The target was a 4-oxalocrotonate tautomerase-like domain-containing protein from Alteromonadaceae. The site lay mainly on two helical stretches, where small or hydrophobic side chains sat among glutamines and acidic residues.

Target sequence: MPIVKFHLADKDISDDQIESVIEQATQIYAEVLDSPVERIRVFVDLHAPNLIGVGGKLVSKGGKNAPFFEFIVMKGRTLAQRQAIAEQFTAMLAATLNVDRAEIRGNCYTVEPENWSIAGSLASEIRKAEIEARANAAS

Starting binder, a nanobody: EVQLVESGGGLVQAGGSLRLSCVASGIDDGLGAMAWYRQPPGNERDWVATILRRGILYADSVKGRFTVSRDNAKNTLYLQMNSLEPEDTATYYCWDVKNNIWGQGTLVTVSS

The two are predicted to dock like this:
């Protein structure tokens, strides 16, 4: 279940830019992971500029605009896929928000299936059925 | 397997134009997410542009000067480079984002 949260400064950012971040992140995820768009969640957290410090300087007092993102994928996504997501999110943020890409940071969290809930069921239970179905199809 | 071949690089005077091509083979369902990168001499590879099915993103340094397009019938990605500057000198690569496949690169040299 691909999920990403973008931590952005609530300064000089328009609703159109926020919508663009959400739309483009969804497409990047869908294309890299070969995932249906319906499964993708994108959250944008706008933080007050006086509550963000970059290099010890508040954004409200001229500190740098330095977006941070956290994206979550199920364990088993390859390093190449995770690298492609991180690079494309960075490129998209830099282009959409007119920020220096060198200031953008991101983290990938991998989640074990037994720690992930879909409609109240653990993904480890759903994955068991999938693994058995794949094994039977291979015989 | 997917293979990417860039072409169209060369020597050009500042202010000039070039069009690069990236031909993809081994693609069954048309081009997905594709990107252009460049590597200036002695430097790291820099992002230039990404073309998605529904949009195109450009690095600030090329916005307004470079245009990405695709011809899905030919599985070809294009980079039209106008108003070239010496800082645009680099080896240009195309990248298939989904498959993590890079082309061999094509050298662009912009003289002042």
């Amino acid at each position: 279940m691909p999920i990403v949260k973008f931590h952005l400064a609530d300064k000089d950012i328009s609703d159109d830019q926020i919508e663009s971040v959400i739309e483009q992140a969804t497409q990047i995820y869908a294309e890299v992971l070969d995932s249906p768009v319906e499964r993708i969640r994108v959250f944008v957290d706008l933080h007050a500029p006086n509550l963000i410090g970059v290099g010890g300087k508040l954004v409200s007092k001229g500190g740098k605009n330095a977006p941070f993102f956290e994206f979550i994928v199920m364990k088993g996504r390859t390093l190449a896929q995770r690298q492609a997501i991180a690079e494309q999110f960075t490129a998209m943020l830099a282009a959409t928000l007119n920020v220096d890409r060198a200031e953008i940071r991101g983290n990938c969290y991998t989640v074990e299936p037994e720690n992930w809930s879909i409609a109240g069921s653990l993904a480890s239970e759903i994955r068991k059925a999938e693994i058995e179905a794949r094994a039977n199809a291979a015989s | 397997e997917v293979q990417l071949v860039e072409s169209g690089g060369g020597l050009v005077q500042a202010g000039g134009s070039l069009r690069l091509s990236c031909v993809a083979s081994g693609i069954d369902d048309g081009l997905g997410a594709m990107a252009w990168y460049r590597q200036p001499p002695g430097n790291e590879r820099d992002w230039v542009a990404t073309i998605l099915r529904r949009g195109i993103l450009y690095a600030d340094s090329v916005k307004g000067r470079f245009t990405v397009s695709r011809d899905n019938a030919k599985n070809t990605l294009y980079l039209q480079m106008n108003s070239l500057e010496p800082e645009d000198t680099a080896t240009y690569y195309c990248w298939d984002v989904k498959n993590n496949i890079w082309g061999q690169g094509t050298l662009v040299t912009v003289s002042s």

Numbering runs sequentially along each chain, without an antibody scheme. Every structure and binding effect described here was predicted by computation, not measured.

At the start, the binder's CDR1 and CDR2 met target Glu31, and CDR2 also reached Ile28, Gln88 and Met92. CDR3 lay against target Ala80, Ala84, Glu87, Gln88 and Asp34. From the binder's framework, Tyr37 hydrogen-bonded to target Glu87 and Gln88, Trp47 covered Ala91 and Ala95, and Lys63 bonded to the Ala95 backbone. Each step made substitutions in the current lead and was judged against it.

## Step 1

Ala33His + Leu52Lys ranked worse, so the starting design remained the lead. Binder Ala33 had nestled against target Glu31, hydrogen-bonding through its backbone, while Leu52 rested on target Ile28. The variant could not be placed reliably; a charge beside hydrophobic Ile28 may have been unwelcome.

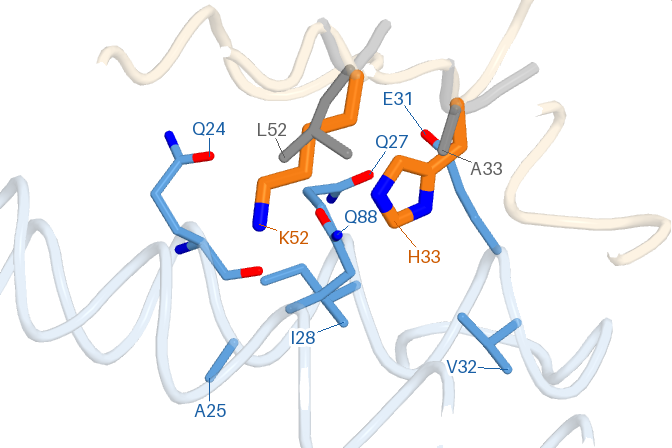
Ala33His + Leu52Lys overlaid on the earlier pose near target Ile28 and Glu31, with old side chains gray, new ones orange and target residues blue. Each close-up shows one of several predicted models, with close polar atoms joined by dashes; some don't hold up in repeat predictions, and the text doesn't count them.

## Step 2

Predicted affinity fell with Leu57His + Tyr58Leu, which was dropped. Binder Leu57 had leaned on target Met92, whereas Tyr58 only grazed Ala95. The new pose was uncertain, but polar histidine was plausibly a poor partner for methionine.

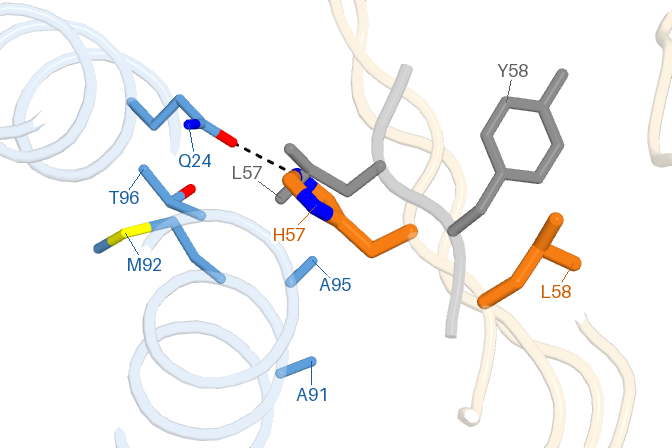
Leu57His + Tyr58Leu near target Met92 and Ala95.

## Step 3

Leu52Glu + Arg53Glu came out behind in the prediction and was discarded. Binder Arg53 had formed a salt bridge with target Glu31, and Leu52 had covered Ile28. No dependable pose emerged, perhaps because the new carboxylates repelled Glu31 and suited Ile28 poorly.

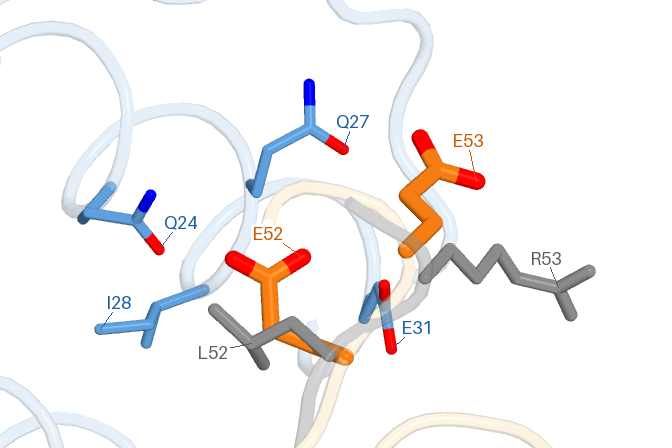
Leu52Glu + Arg53Glu overlaid on the earlier pose near target Ile28 and Glu31.

## Step 4

Ile56Thr + Leu57Phe was predicted to be beneficial and became the current lead. Where leucine had reached target Met92, binder Phe57 spread across Ala91, Met92 and Ala95, although Arg53 lost its salt bridge to target Glu31. Position 56 made no lasting contact either way, so the broad ring on a hydrophobic patch was the likelier cause.

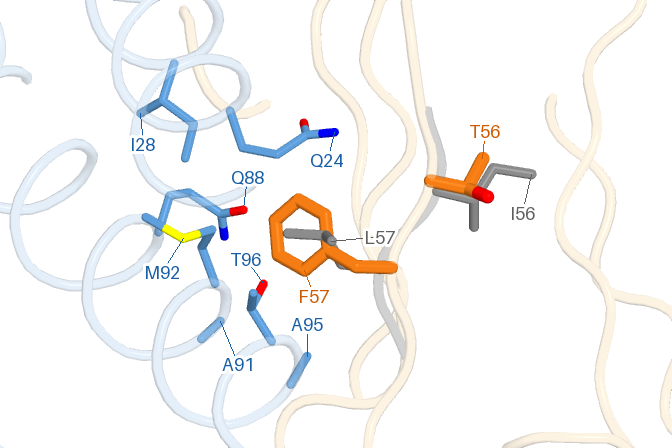
Ile56Thr + Leu57Phe near target Ala91, Met92 and Ala95.

## Step 5

Leu52Tyr + Arg53Tyr ranked far worse and was set aside. Binder Leu52 had fitted against target Ile28 and Glu31, with Arg53 also on Glu31. Two bulky rings may have crowded this helix, though the model found no convincing placement.

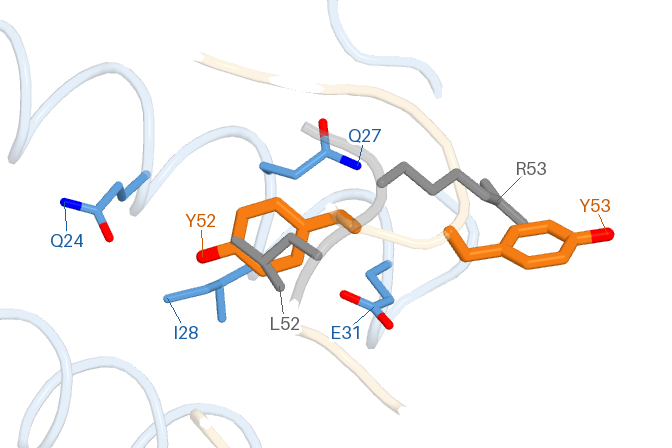
Leu52Tyr + Arg53Tyr near target Ile28 and Glu31.

## Step 6

Gly32Ser + Phe57Met was predicted to be neutral, leaving the lead unchanged. Binder Ser32, like glycine, merely brushed target Glu31. Met57 kept target Met92 and exchanged the two alanines for Gln24, suggesting that a flexible hydrophobic chain could also serve.

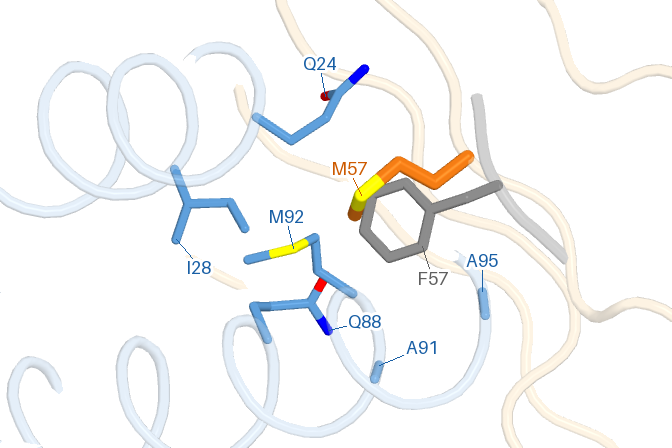
Phe57Met near target Gln24, Ala91, Met92 and Ala95.

## Step 7

With Ala35Ser + Leu52Tyr, predicted affinity fell steeply, and the lead stood. Binder Ala35 had scarcely reached target Gln88, while Leu52 sat on Ile28 and Glu31. The pose was unresolved, and suspicion fell on Tyr52, shared with step 5.

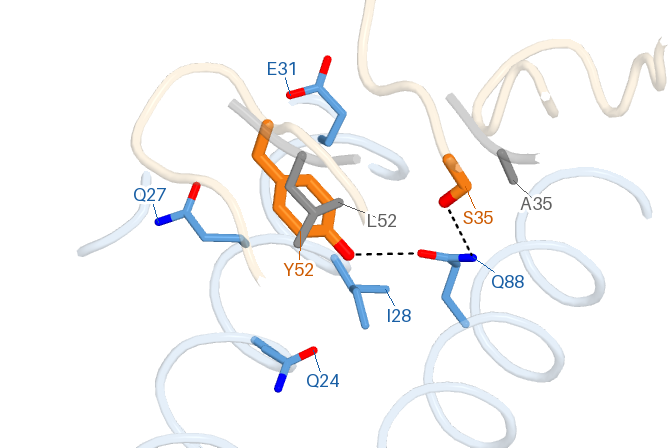
Ala35Ser + Leu52Tyr near target Ile28, Glu31 and Gln88.

## Step 8

Phe57Leu + Trp95Tyr was expected to be a much weaker binder and was not kept. It gave no reliable pose after shrinking both binder Phe57, on the patch around target Met92, and Trp95, on target Ala84, Glu87 and Gln88. Leu57 had been tolerated at the start, so losing the broad indole probably mattered.

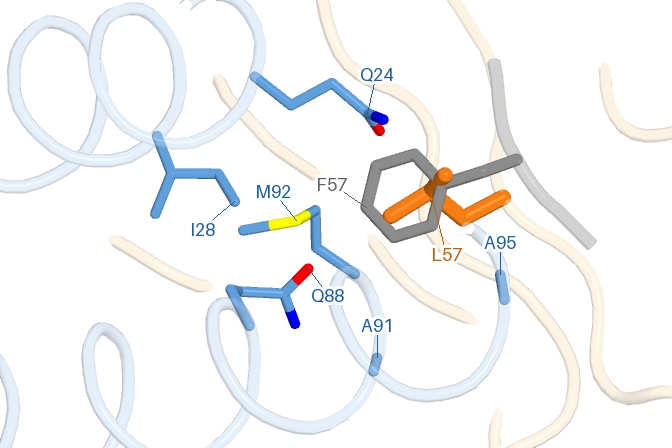
Phe57Leu near target Ala91, Met92 and Ala95.

## Step 9

Gly32Arg + Tyr58Arg ranked about level with the lead and did not replace it. Unlike glycine, binder Arg32 pressed against target Glu31 and formed a salt bridge with Asp34; position 58 still only skimmed target Ala95. Contacts also grew elsewhere, and why these additions brought no gain was unclear.

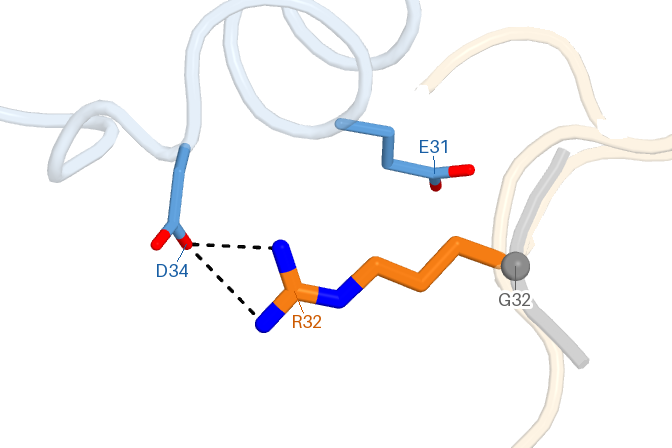
Gly32Arg near target Glu31 and Asp34.

## Step 10

Gly55Val + Asn100Asp was predicted to be strongly deleterious and was abandoned. Binder Gly55 had lain at the edge of target Gln24, and Asn100 against Ala80. Valine might have strained the loop, or aspartate put a charge against a nonpolar surface; with no trustworthy pose, both remained possible.

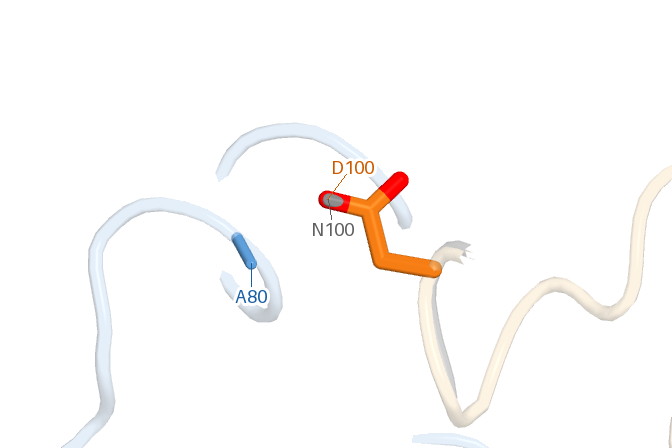
Asn100Asp overlaid on the earlier pose near target Ala80.

## Step 11

Predicted affinity rose with Arg54His + Tyr58Ile, and this variant took the lead. Binder Arg54 had hardly met target Gln24, whereas His54 made a backbone hydrogen bond with Gln27; position 58 stayed peripheral. Binder Leu52 left target Glu31 for Gln24 and Gln27, and Phe57 also reached Gln24, suggesting that CDR2 had settled better against the helix.

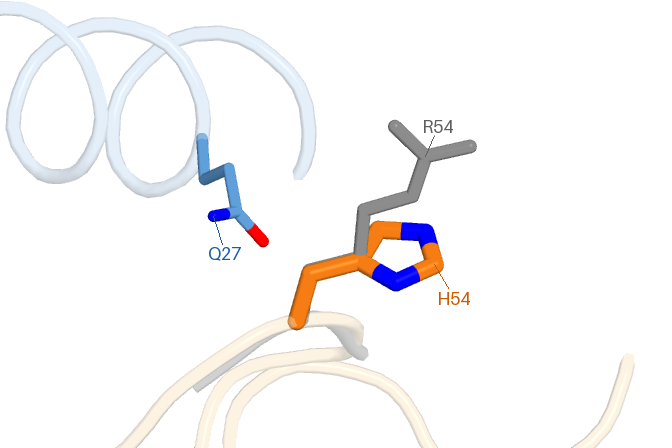
Arg54His near target Gln27.

## Step 12

Thr50Tyr + Ile58Tyr came out far behind in the prediction and went no further. Binder Thr50 had hydrogen-bonded to target Gln88, while Ile58 only grazed Ala95. The variant had no settled pose. Since earlier leads carried Tyr58, replacing the compact threonine with a large ring was the likelier problem.

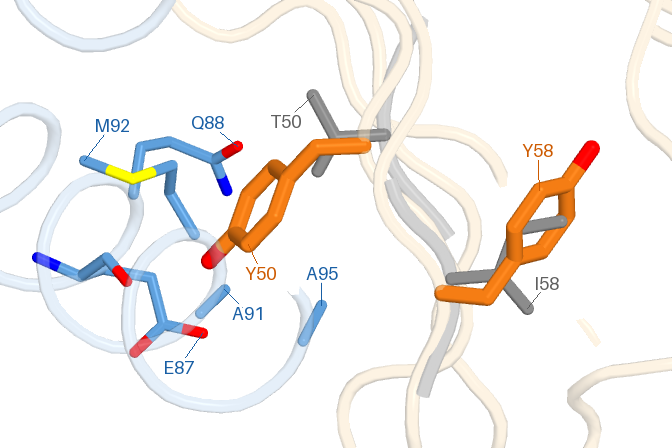
Thr50Tyr + Ile58Tyr overlaid on the earlier pose near target Gln88 and Ala95.

## Step 13

Leu52Tyr + Trp95Tyr ranked much worse, and the lead held. Binder Leu52 had been lodged against target Gln24, Gln27 and Ile28, and Trp95 against Ala84. The placement became uncertain, as in every earlier variant with either tyrosine, so their effects could not be separated.

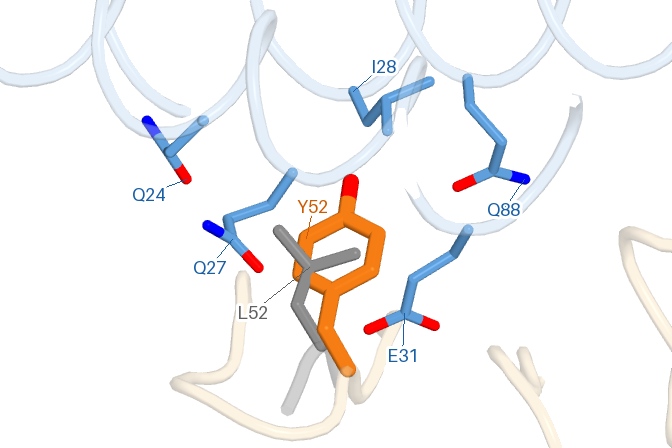
Leu52Tyr near target Gln24, Gln27 and Ile28.

## Step 14

Phe57Ile + Trp95Lys sharply lowered predicted affinity and was rejected. Binder Phe57 had spanned both target helices, from Gln24 and Ile28 to Ala91, Met92 and Ala95, while Trp95 covered target Ala84. No credible pose remained, possibly because neither replacement offered a broad, flat face.

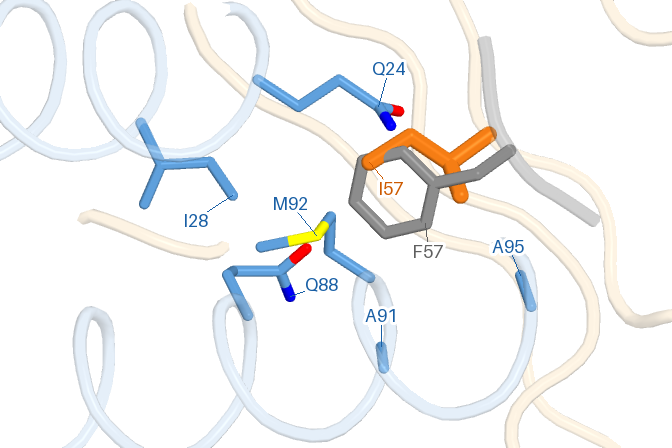
Phe57Ile near target Ile28, Ala91, Met92 and Ala95.

## Step 15

Gly32Lys + Ala33Asn was expected to be a weaker binder, so the lead stayed. Both new binder residues lay against target Glu31, but Lys32 formed no salt bridge, and Asn33 lacked alanine's backbone hydrogen bond. Polar groups may have been partly buried without finding partners.

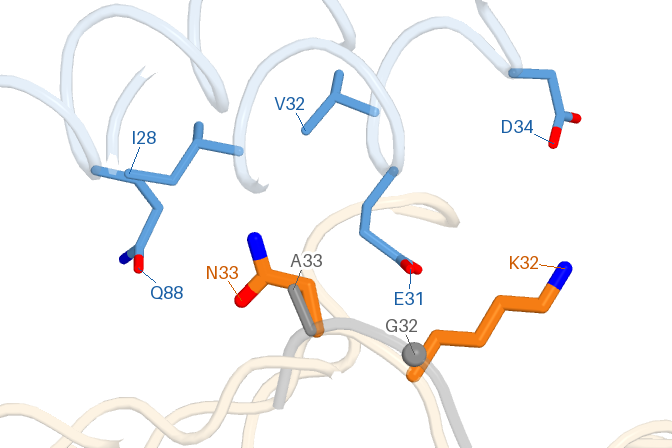
Gly32Lys + Ala33Asn near target Glu31 and Asp34.

## Step 16

Ala33Leu came out ahead in the prediction and became the current lead. Binder Leu33 stayed against target Glu31 and extended to Ile28, which Leu52 vacated; Thr50 also lost its packing against target Gln88. The backbone hydrogen bond disappeared here too, so that loss alone seemed not to explain step 15. Added hydrophobic surface probably accounted for the gain.

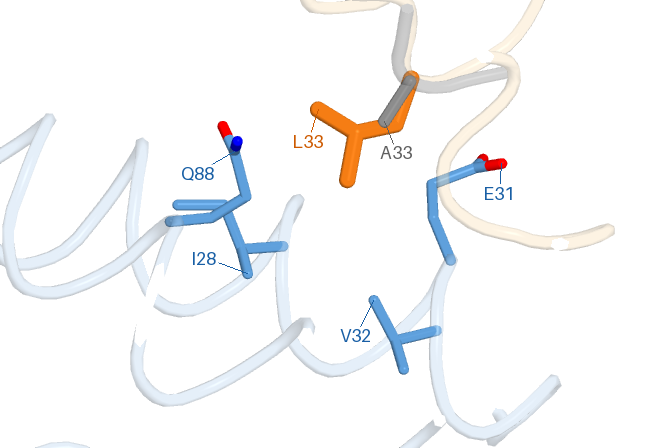
Ala33Leu near target Ile28 and Glu31.

## Step 17

Gly32Thr + Asn100Leu ranked better and was carried forward. Binder Thr32 hydrogen-bonded to target Glu31, which glycine had only brushed, and Leu100 settled onto target Ala80, by then scarcely reached by asparagine. Binder Lys98 moved from target Asp34 into a salt bridge with Glu31, while Leu33 lost target Ile28. Both substitutions suited their partners chemically, and either could have helped.

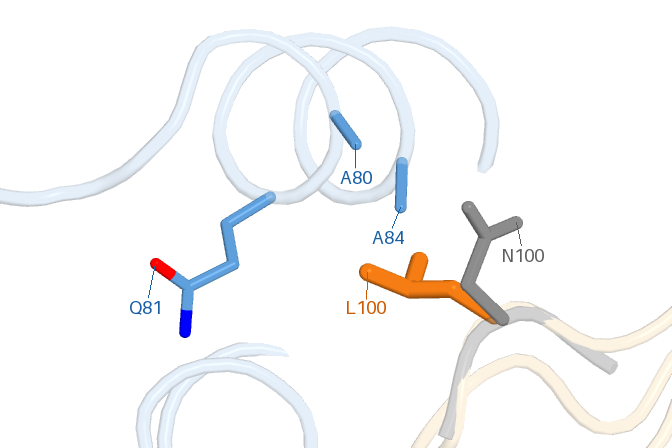
Asn100Leu near target Ala80, Gln81 and Ala84.

## What the predictions favored

The best design came from step 17. It ranked far better than the start, with a confidently modelled interface, and carried Gly32Thr + Ala33Leu + Arg54His + Ile56Thr + Leu57Phe + Tyr58Ile + Asn100Leu.

Final sequence: EVQLVESGGGLVQAGGSLRLSCVASGIDDGLTLMAWYRQPPGNERDWVATILRHGTFIADSVKGRFTVSRDNAKNTLYLQMNSLEPEDTATYYCWDVKNLIWGQGTLVTVSS

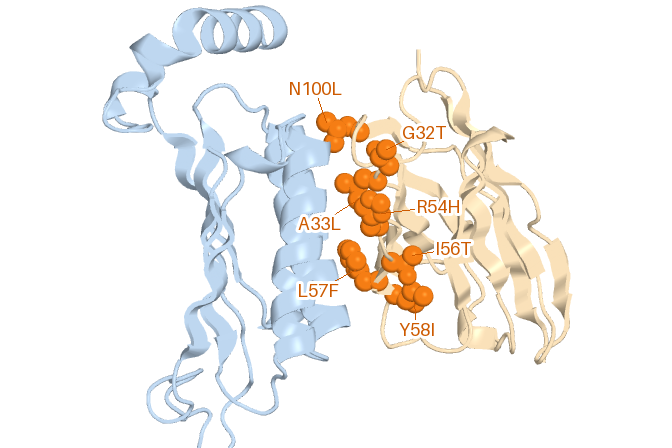
The final complex, with the target pale blue, the binder pale orange and side chains differing from the start as orange spheres.

The predictions favored hydrophobic cover for the target's nonpolar patches: binder Phe57 across Ile28, Ala91, Met92 and Ala95, Trp47 on Ala91 and Ala95, Trp95 on Ala84, and Leu100 on Ala80. Leucine suited binder positions 33 and 52, along the other helix.

Around these sat polar partners. Target Glu31 took a hydrogen bond from binder Thr32 and salt bridges from Arg53 and Lys98. Target Gln27 made backbone hydrogen bonds with binder residues 53 and 54, while Gln88 paired with binder Thr50 and Tyr37, the latter also holding target Glu87.

The predictions disfavored variants with tyrosine at binder position 50 or 52, charge at 52, acid at 53 or 100, polar residues at 33, or a replacement for Trp95. Those substitutions all came in pairs, so each is a caution rather than an isolated effect.